# Side-chain swaps in a minibinder against a DUF6894 family protein

Our target was a DUF6894 family protein from Ancylobacter.

Target sequence: MPIYSFKWSGEELPTEVDLPDEHAAWSEAVMTLGQMLRELDGSFPTEGELEMEVQSETGATVGWISVKTGKGRPPSTHQE

Starting binder: SERLRRRFQYYLSYFSMLVKEEGKGDVAPEVEAIEKGEGAREALERLYARYKDDPMLAALVRMLISLVRRLEAA

Modelled complex:
Amino acid sequence: MPIYSFKWSGEELPTEVDLPDEHAAWSEAVMTLGQMLRELDGSFPTEGELEMEVQSETGATVGWISVKTGKGRPPSTHQE
Amino acid sequence: SERLRRRFQYYLSYFSMLVKEEGKGDVAPEVEAIEKGEGAREALERLYARYKDDPMLAALVRMLISLVRRLEAA
């Protein structure tokens, strides 16, 4: 079973999990982040950031999810 | 369940990273005890007492305590 790496932004060592494919790995990341936000029950700060990246065992990025909160109007998104 | 154990690991990792990035102390001893399964609830209660005045950190510890209870209730 392939190994996927799940890493919070700023974390030194990722969590490695055996999952059947990239779809399962991506679903794991989405569910983990969403459930964490729900379980915080509104305690997430008004100025905060939460990001998780998923990598395959070869080091290729499967995807990432970032949530950022802020006061006032959101800043303009920097185009890349 | 396996999914609950993985969720606990993700939340514990996030808590540990957040404490370190915010310069709010060293929780490595408590994390080690929790991962060994030796006195995990006691370690989490100490963490809650230590961080109860930080709303985000306190919420994370409450979530971790709730997950430990669910994992033990099988």

Nothing here was measured at the bench: the structures and all effects on binding are a model's predictions.

## M63A

We began in the binder's fourth helix, where Met63 lay against target Met36, Glu39 and Leu40, and shortened it to alanine. The predicted effect was positive, and this mutant became the reference, the design to beat.

Ala63 reached only Glu39, but binder Ala59 now met target Leu40, and binder Leu60 met target Met36. Removing bulk may have let the helix settle against this hydrophobic patch. That apparently outweighed losing the bonds from binder Arg7 and Tyr11 to the Glu39 side chain.

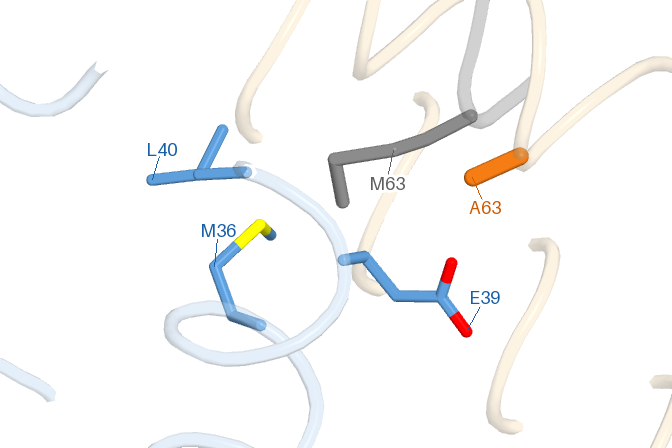
M63A, with the old side chain in gray, the new one in orange, and target Met36, Glu39 and Leu40 in blue. The close-ups each come from a single predicted structure, whose polar contacts are dashed; the text counts only contacts that most of the models share.

## Y14F

Over in the first helix, binder Tyr14 nestled among target Trp8, Met36 and Leu50. Phenylalanine kept the ring and dropped the hydroxyl. The calculation disfavored it.

Phe14 touched the same residues, so the contacts do not explain the loss. We kept the tyrosine.

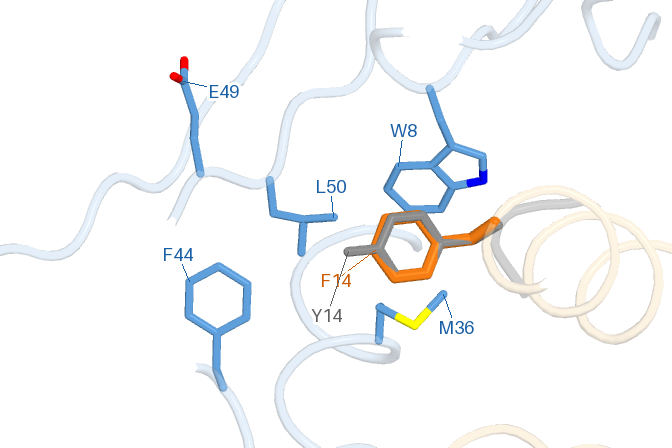
Y14F beside target Trp8, Met36, Phe44, Glu49 and Leu50.

## R6Y

Binder Arg6 rested on target Val17 and formed a salt bridge with Glu28. With tyrosine in its place, the predicted effect was strongly negative.

The model could no longer place the binder reliably. Arginine offers both a greasy stem and a charged tip, and a rigid, neutral ring probably could not serve the valine and the glutamate together.

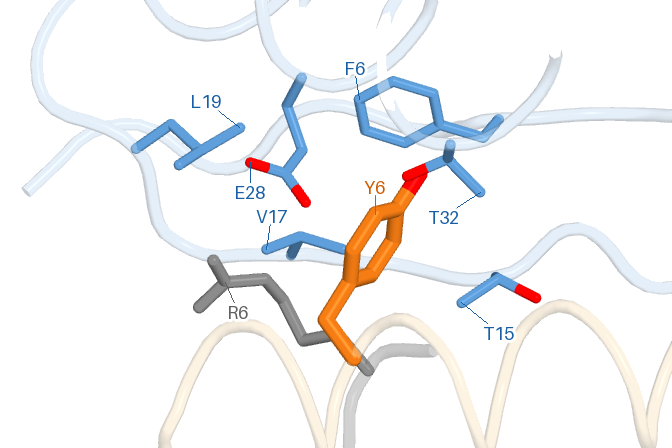
R6Y with target Phe6, Thr15, Val17, Leu19, Glu28 and Thr32.

## Y11V

Next we put valine at binder Tyr11, which leaned on Met36 and Glu39 of a target helix. This swap was heavily disfavored by the calculation.

No trustworthy complex emerged. Valine is short and branches near the backbone, so it presumably left bare the surface that the ring had covered.

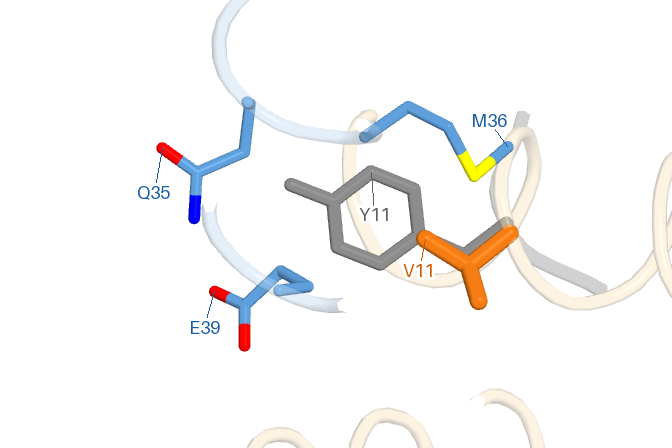
Y11V near target Gln35, Met36 and Glu39.

## M17T

Binder Met17 lay along Gly10 and Glu11 in a target loop. Changing it to threonine had a negative predicted effect.

Thr17 still touched Gly10 but had lost Glu11, which suggests that this position needs reach.

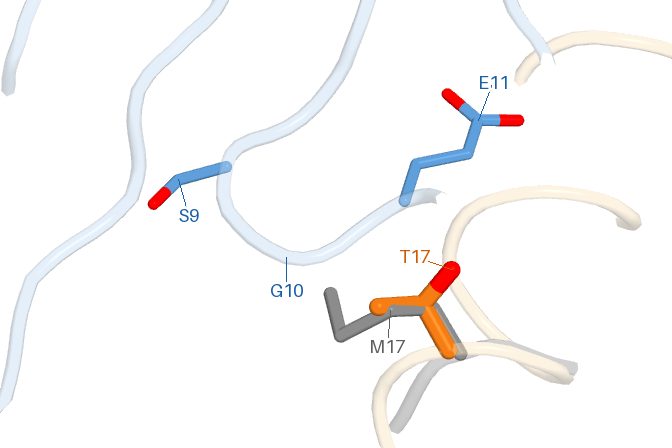
M17T by target Ser9, Gly10 and Glu11.

## P55S

Binder Pro55, in the fourth helix, only grazed target Ser43. When it became serine, the calculation was essentially indifferent.

The serine made the same glancing contact, as we might expect at the rim of an interface. The reference kept its proline.

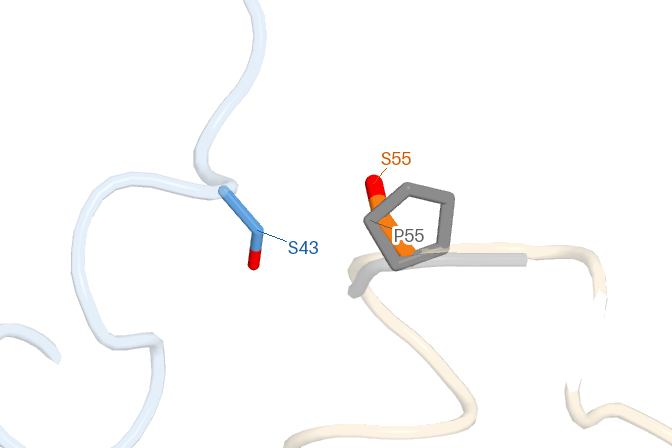
P55S next to target Ser43.

## M17Q

Back at binder Met17 and its contacts with target Gly10 and Glu11, we tried glutamine, similar in length but polar. The predicted effect was negative.

Yet Gln17 kept both contacts and added a hydrogen bond to the Gly10 backbone. Length alone was evidently not enough; perhaps the new bond did not repay the cost of taking an amide out of water.

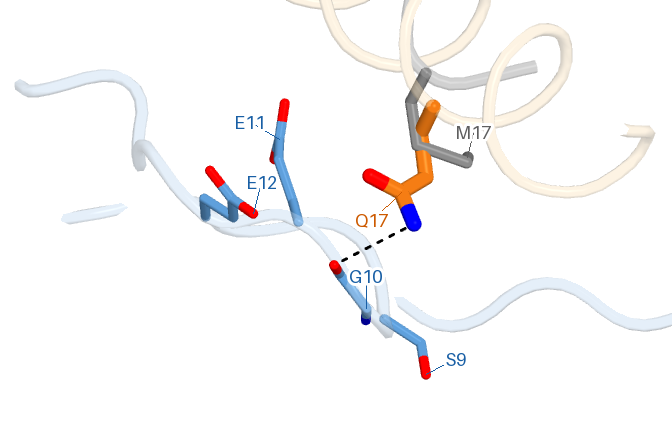
M17Q alongside target Ser9, Gly10, Glu11 and Glu12.

## S13Y

One helical turn away, binder Ser13 hydrogen-bonded to target Glu11. This mutant carried a much larger tyrosine there, and the calculation disfavored it.

The ring lay against Glu11 without the hydrogen bond. Meanwhile, binder Met17 lost touch with Glu11, and binder Lys20 lost its salt bridge to target Glu12. The added bulk probably nudged the loop away.

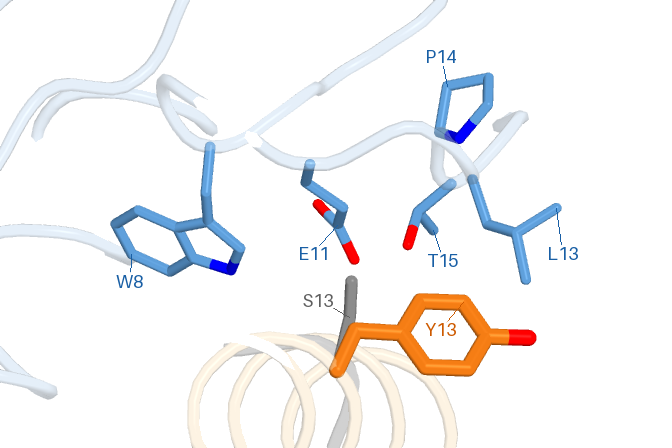
S13Y with target Trp8, Glu11, Leu13, Pro14 and Thr15.

## S13D

What about aspartate in place of that same Ser13, the partner of target Glu11? The predicted effect came out negative.

Asp13 found a hydrogen bond to target Thr15, but it also pressed a negative charge close to Glu11. Repulsion likely cost more than the bond returned.

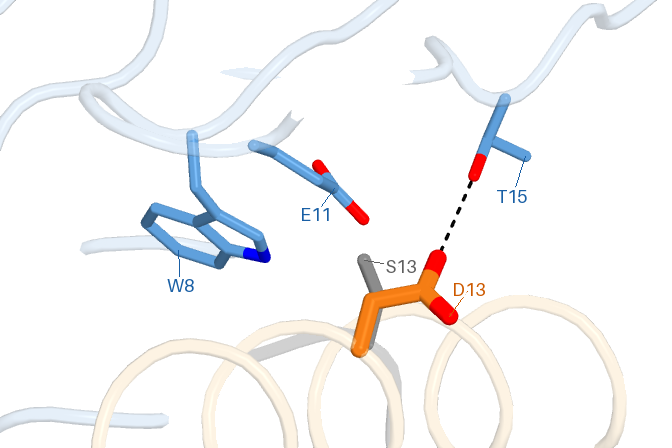
S13D among target Trp8, Glu11 and Thr15.

## A59Y

Binder Ala59 had been touching target Leu40 since the M63A swap. We enlarged it to tyrosine, and the predicted effect was sharply negative.

With no dependable pose to inspect, we can only infer that the ring was too big for the space between the fourth helix and the target.

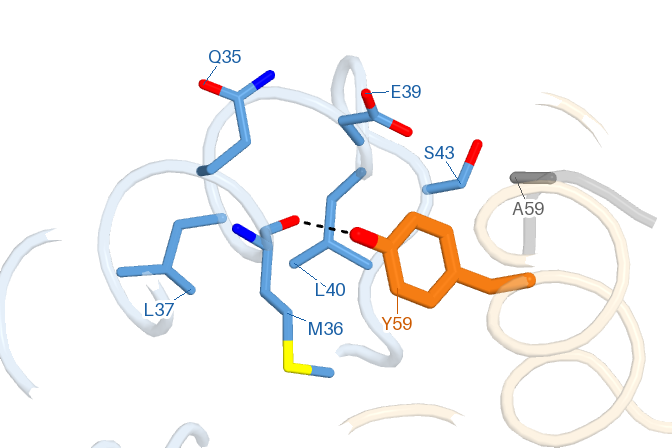
A59Y with target Gln35, Met36, Leu37, Glu39, Leu40 and Ser43.

## A59N

We then gave binder Ala59, still against target Leu40, an asparagine side chain. The calculation favored this mutant, and M63A/A59N became the reference.

Asn59 kept the contact with Leu40 and hydrogen-bonded to both its backbone and target Ser43. Here the target helix gives way to a loop, and a compact amide seems able to reach the available polar groups without crowding them.

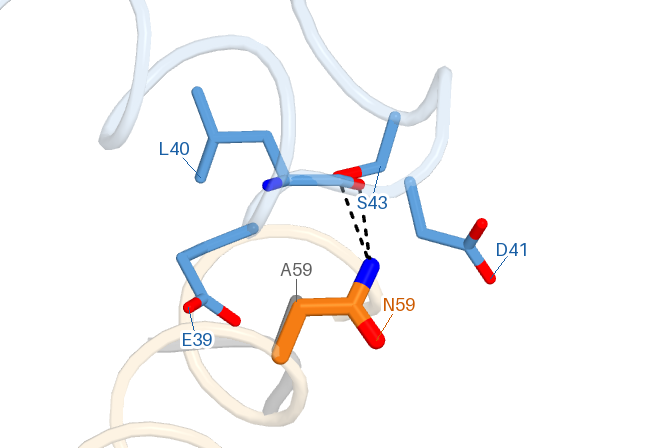
A59N beside target Glu39, Leu40, Asp41 and Ser43.

## S13G

Returning to binder Ser13, with its hydrogen bond to target Glu11, we removed the side chain altogether. The predicted effect was positive, so glycine joined the reference, now M63A/A59N/S13G.

Gly13 merely brushed target Trp8 and Glu11. Its predecessor's hydrogen bond was gone, as was one from binder Tyr11 to the backbone of target Gln35, so the contacts offer no direct explanation. Taken with the tyrosine and aspartate results, this suggests that the target prefers room here, even though glycine usually destabilizes a helix.

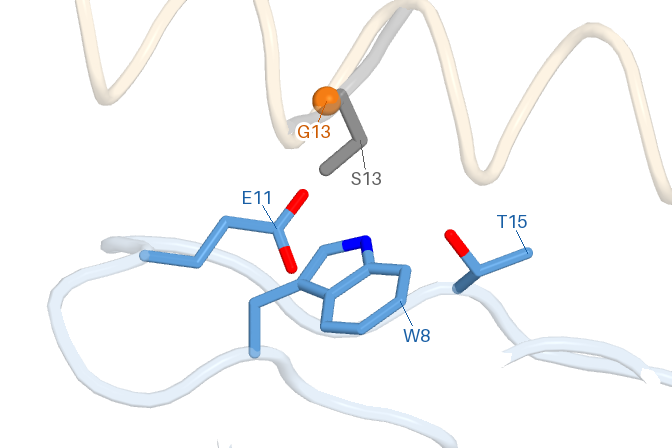
S13G near target Trp8, Glu11 and Thr15.

## M17K

In this reference, binder Met17 still lay on target Gly10 and Glu11. Lysine in its place was neither favored nor disfavored to any real degree, and methionine stayed.

Lys17 preserved both contacts and hydrogen-bonded to the backbone of target Ser9. Its long hydrocarbon stem may stand in for methionine better than threonine or glutamine did, with a charge that suits an acidic loop.

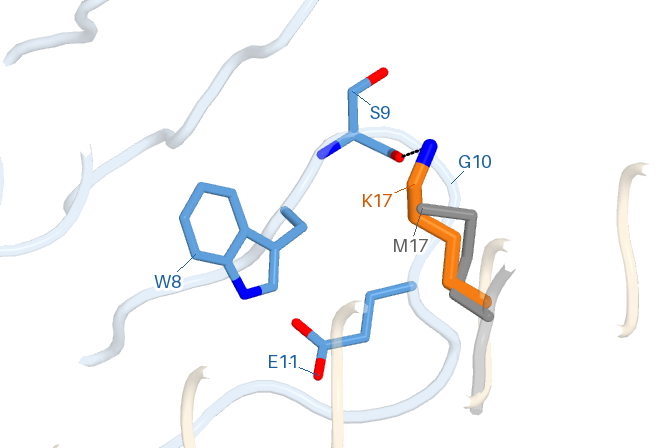
M17K with target Trp8, Ser9, Gly10 and Glu11.

## Y14H

We revisited binder Tyr14, among target Trp8, Met36 and Leu50, this time with histidine. The calculation came down strongly against it.

It yielded no reliable binding arrangement. A smaller, more polar ring probably fills this hydrophobic pocket poorly. Since phenylalanine had also fallen short, both tyrosine's size and its hydroxyl may matter.

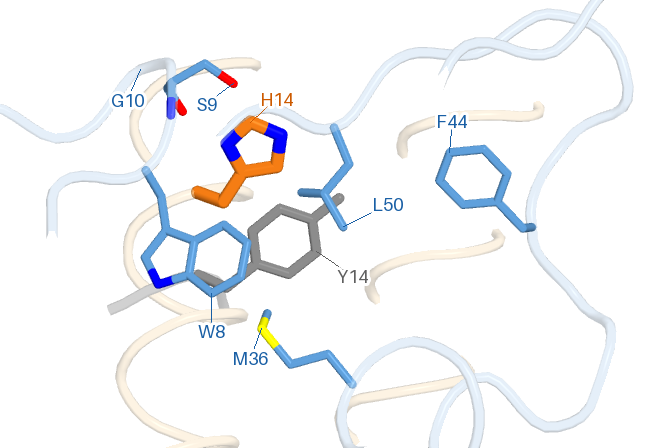
Y14H amid target Trp8, Ser9, Gly10, Met36, Phe44 and Leu50.

## R7E

Binder Arg7 donated a hydrogen bond to target Gln35. We reversed its charge with glutamate, and the predicted effect was large and negative.

The model was left unsure how the proteins would meet. Glutamate is shorter than arginine, and it likely faced repulsion from a target helix already carrying Glu28 and Glu39.

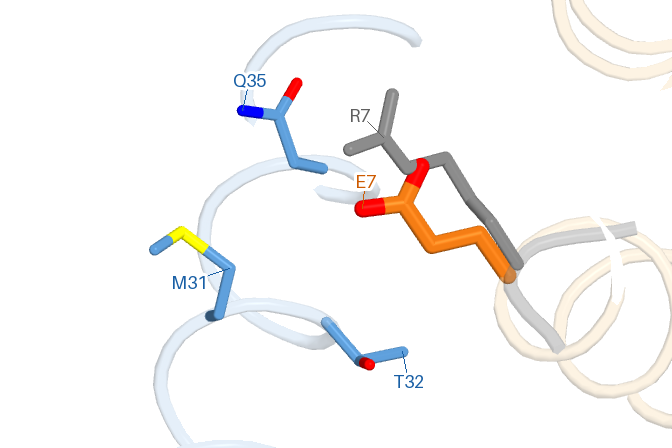
R7E by target Met31, Thr32 and Gln35.

## Y10V

Binder Tyr10 touched target Phe6, Thr15, Glu28, Thr32 and Met52. It also hydrogen-bonded to Glu28 and, through a backbone interaction, to Trp8. We cut it down to valine. The predicted effect was about neutral, and the reference stood.

Val10 kept the backbone bond and sat against Trp8, Thr15 and Thr32. Around it, the binder adjusted: Arg3 gained a salt bridge to target Glu28, Tyr11 bonded to the target's Met36 backbone, Arg7 traded its hydrogen bond to Gln35 for simple contact, and Met17 let go of Glu11. The gains may have offset the losses, so a long list of contacts need not make a residue irreplaceable.

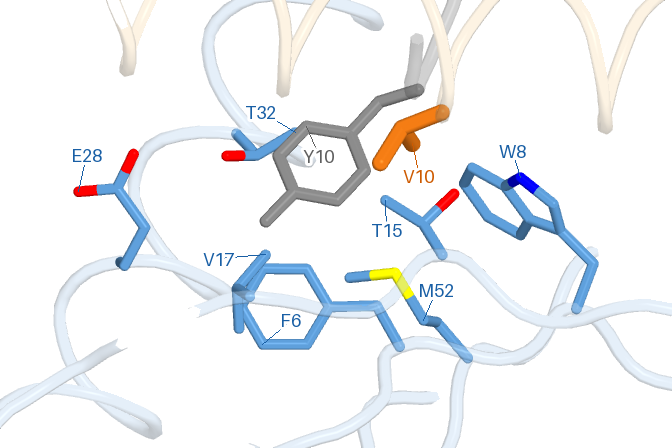
Y10V with target Phe6, Trp8, Thr15, Val17, Glu28, Thr32 and Met52.

## The resulting design

The best design overall was S13G/A59N/M63A. The calculation favored it over the starting binder by a wide margin and modelled its interface with confidence.

Its sequence: SERLRRRFQYYLGYFSMLVKEEGKGDVAPEVEAIEKGEGAREALERLYARYKDDPMLANLVRALISLVRRLEAA

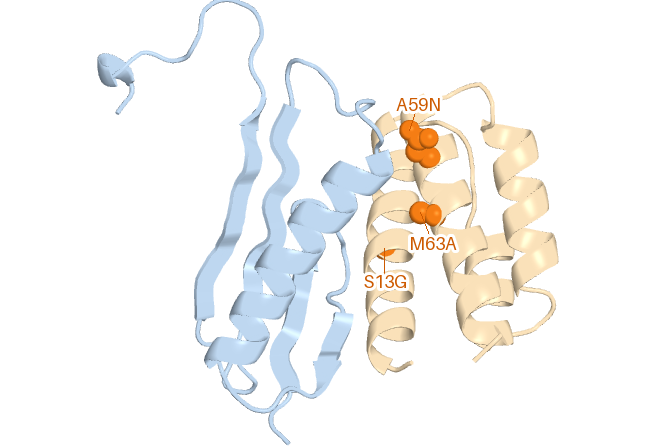
The whole complex, with the target in pale blue, the binder in pale orange and the side chains changed from the start as orange spheres.

## What this target wants

So what did the predictions favor? On the binder's first helix, they favored tyrosine at 14, against target Trp8, Met36 and Leu50, and at 11, over Met36 and Glu39. They favored arginines at 6 and 7, facing target Glu28 and Gln35. Position 10 made broad contact but tolerated valine. Beside the target's acidic loop, they preferred glycine at 13 and a long methionine or lysine at 17, with Lys20 pairing with target Glu12.

On the fourth helix, Met56 and Leu60, which were never varied, covered the hydrophobic surface around target Leu40. Next to them, the predictions favored a small residue at 63 and a compact hydrogen-bonding asparagine at 59.

They warned against bulky rings at 6, 13 and 59, acids at 7 and 13, threonine or glutamine at 17, and trimming the tyrosines at 11 and 14.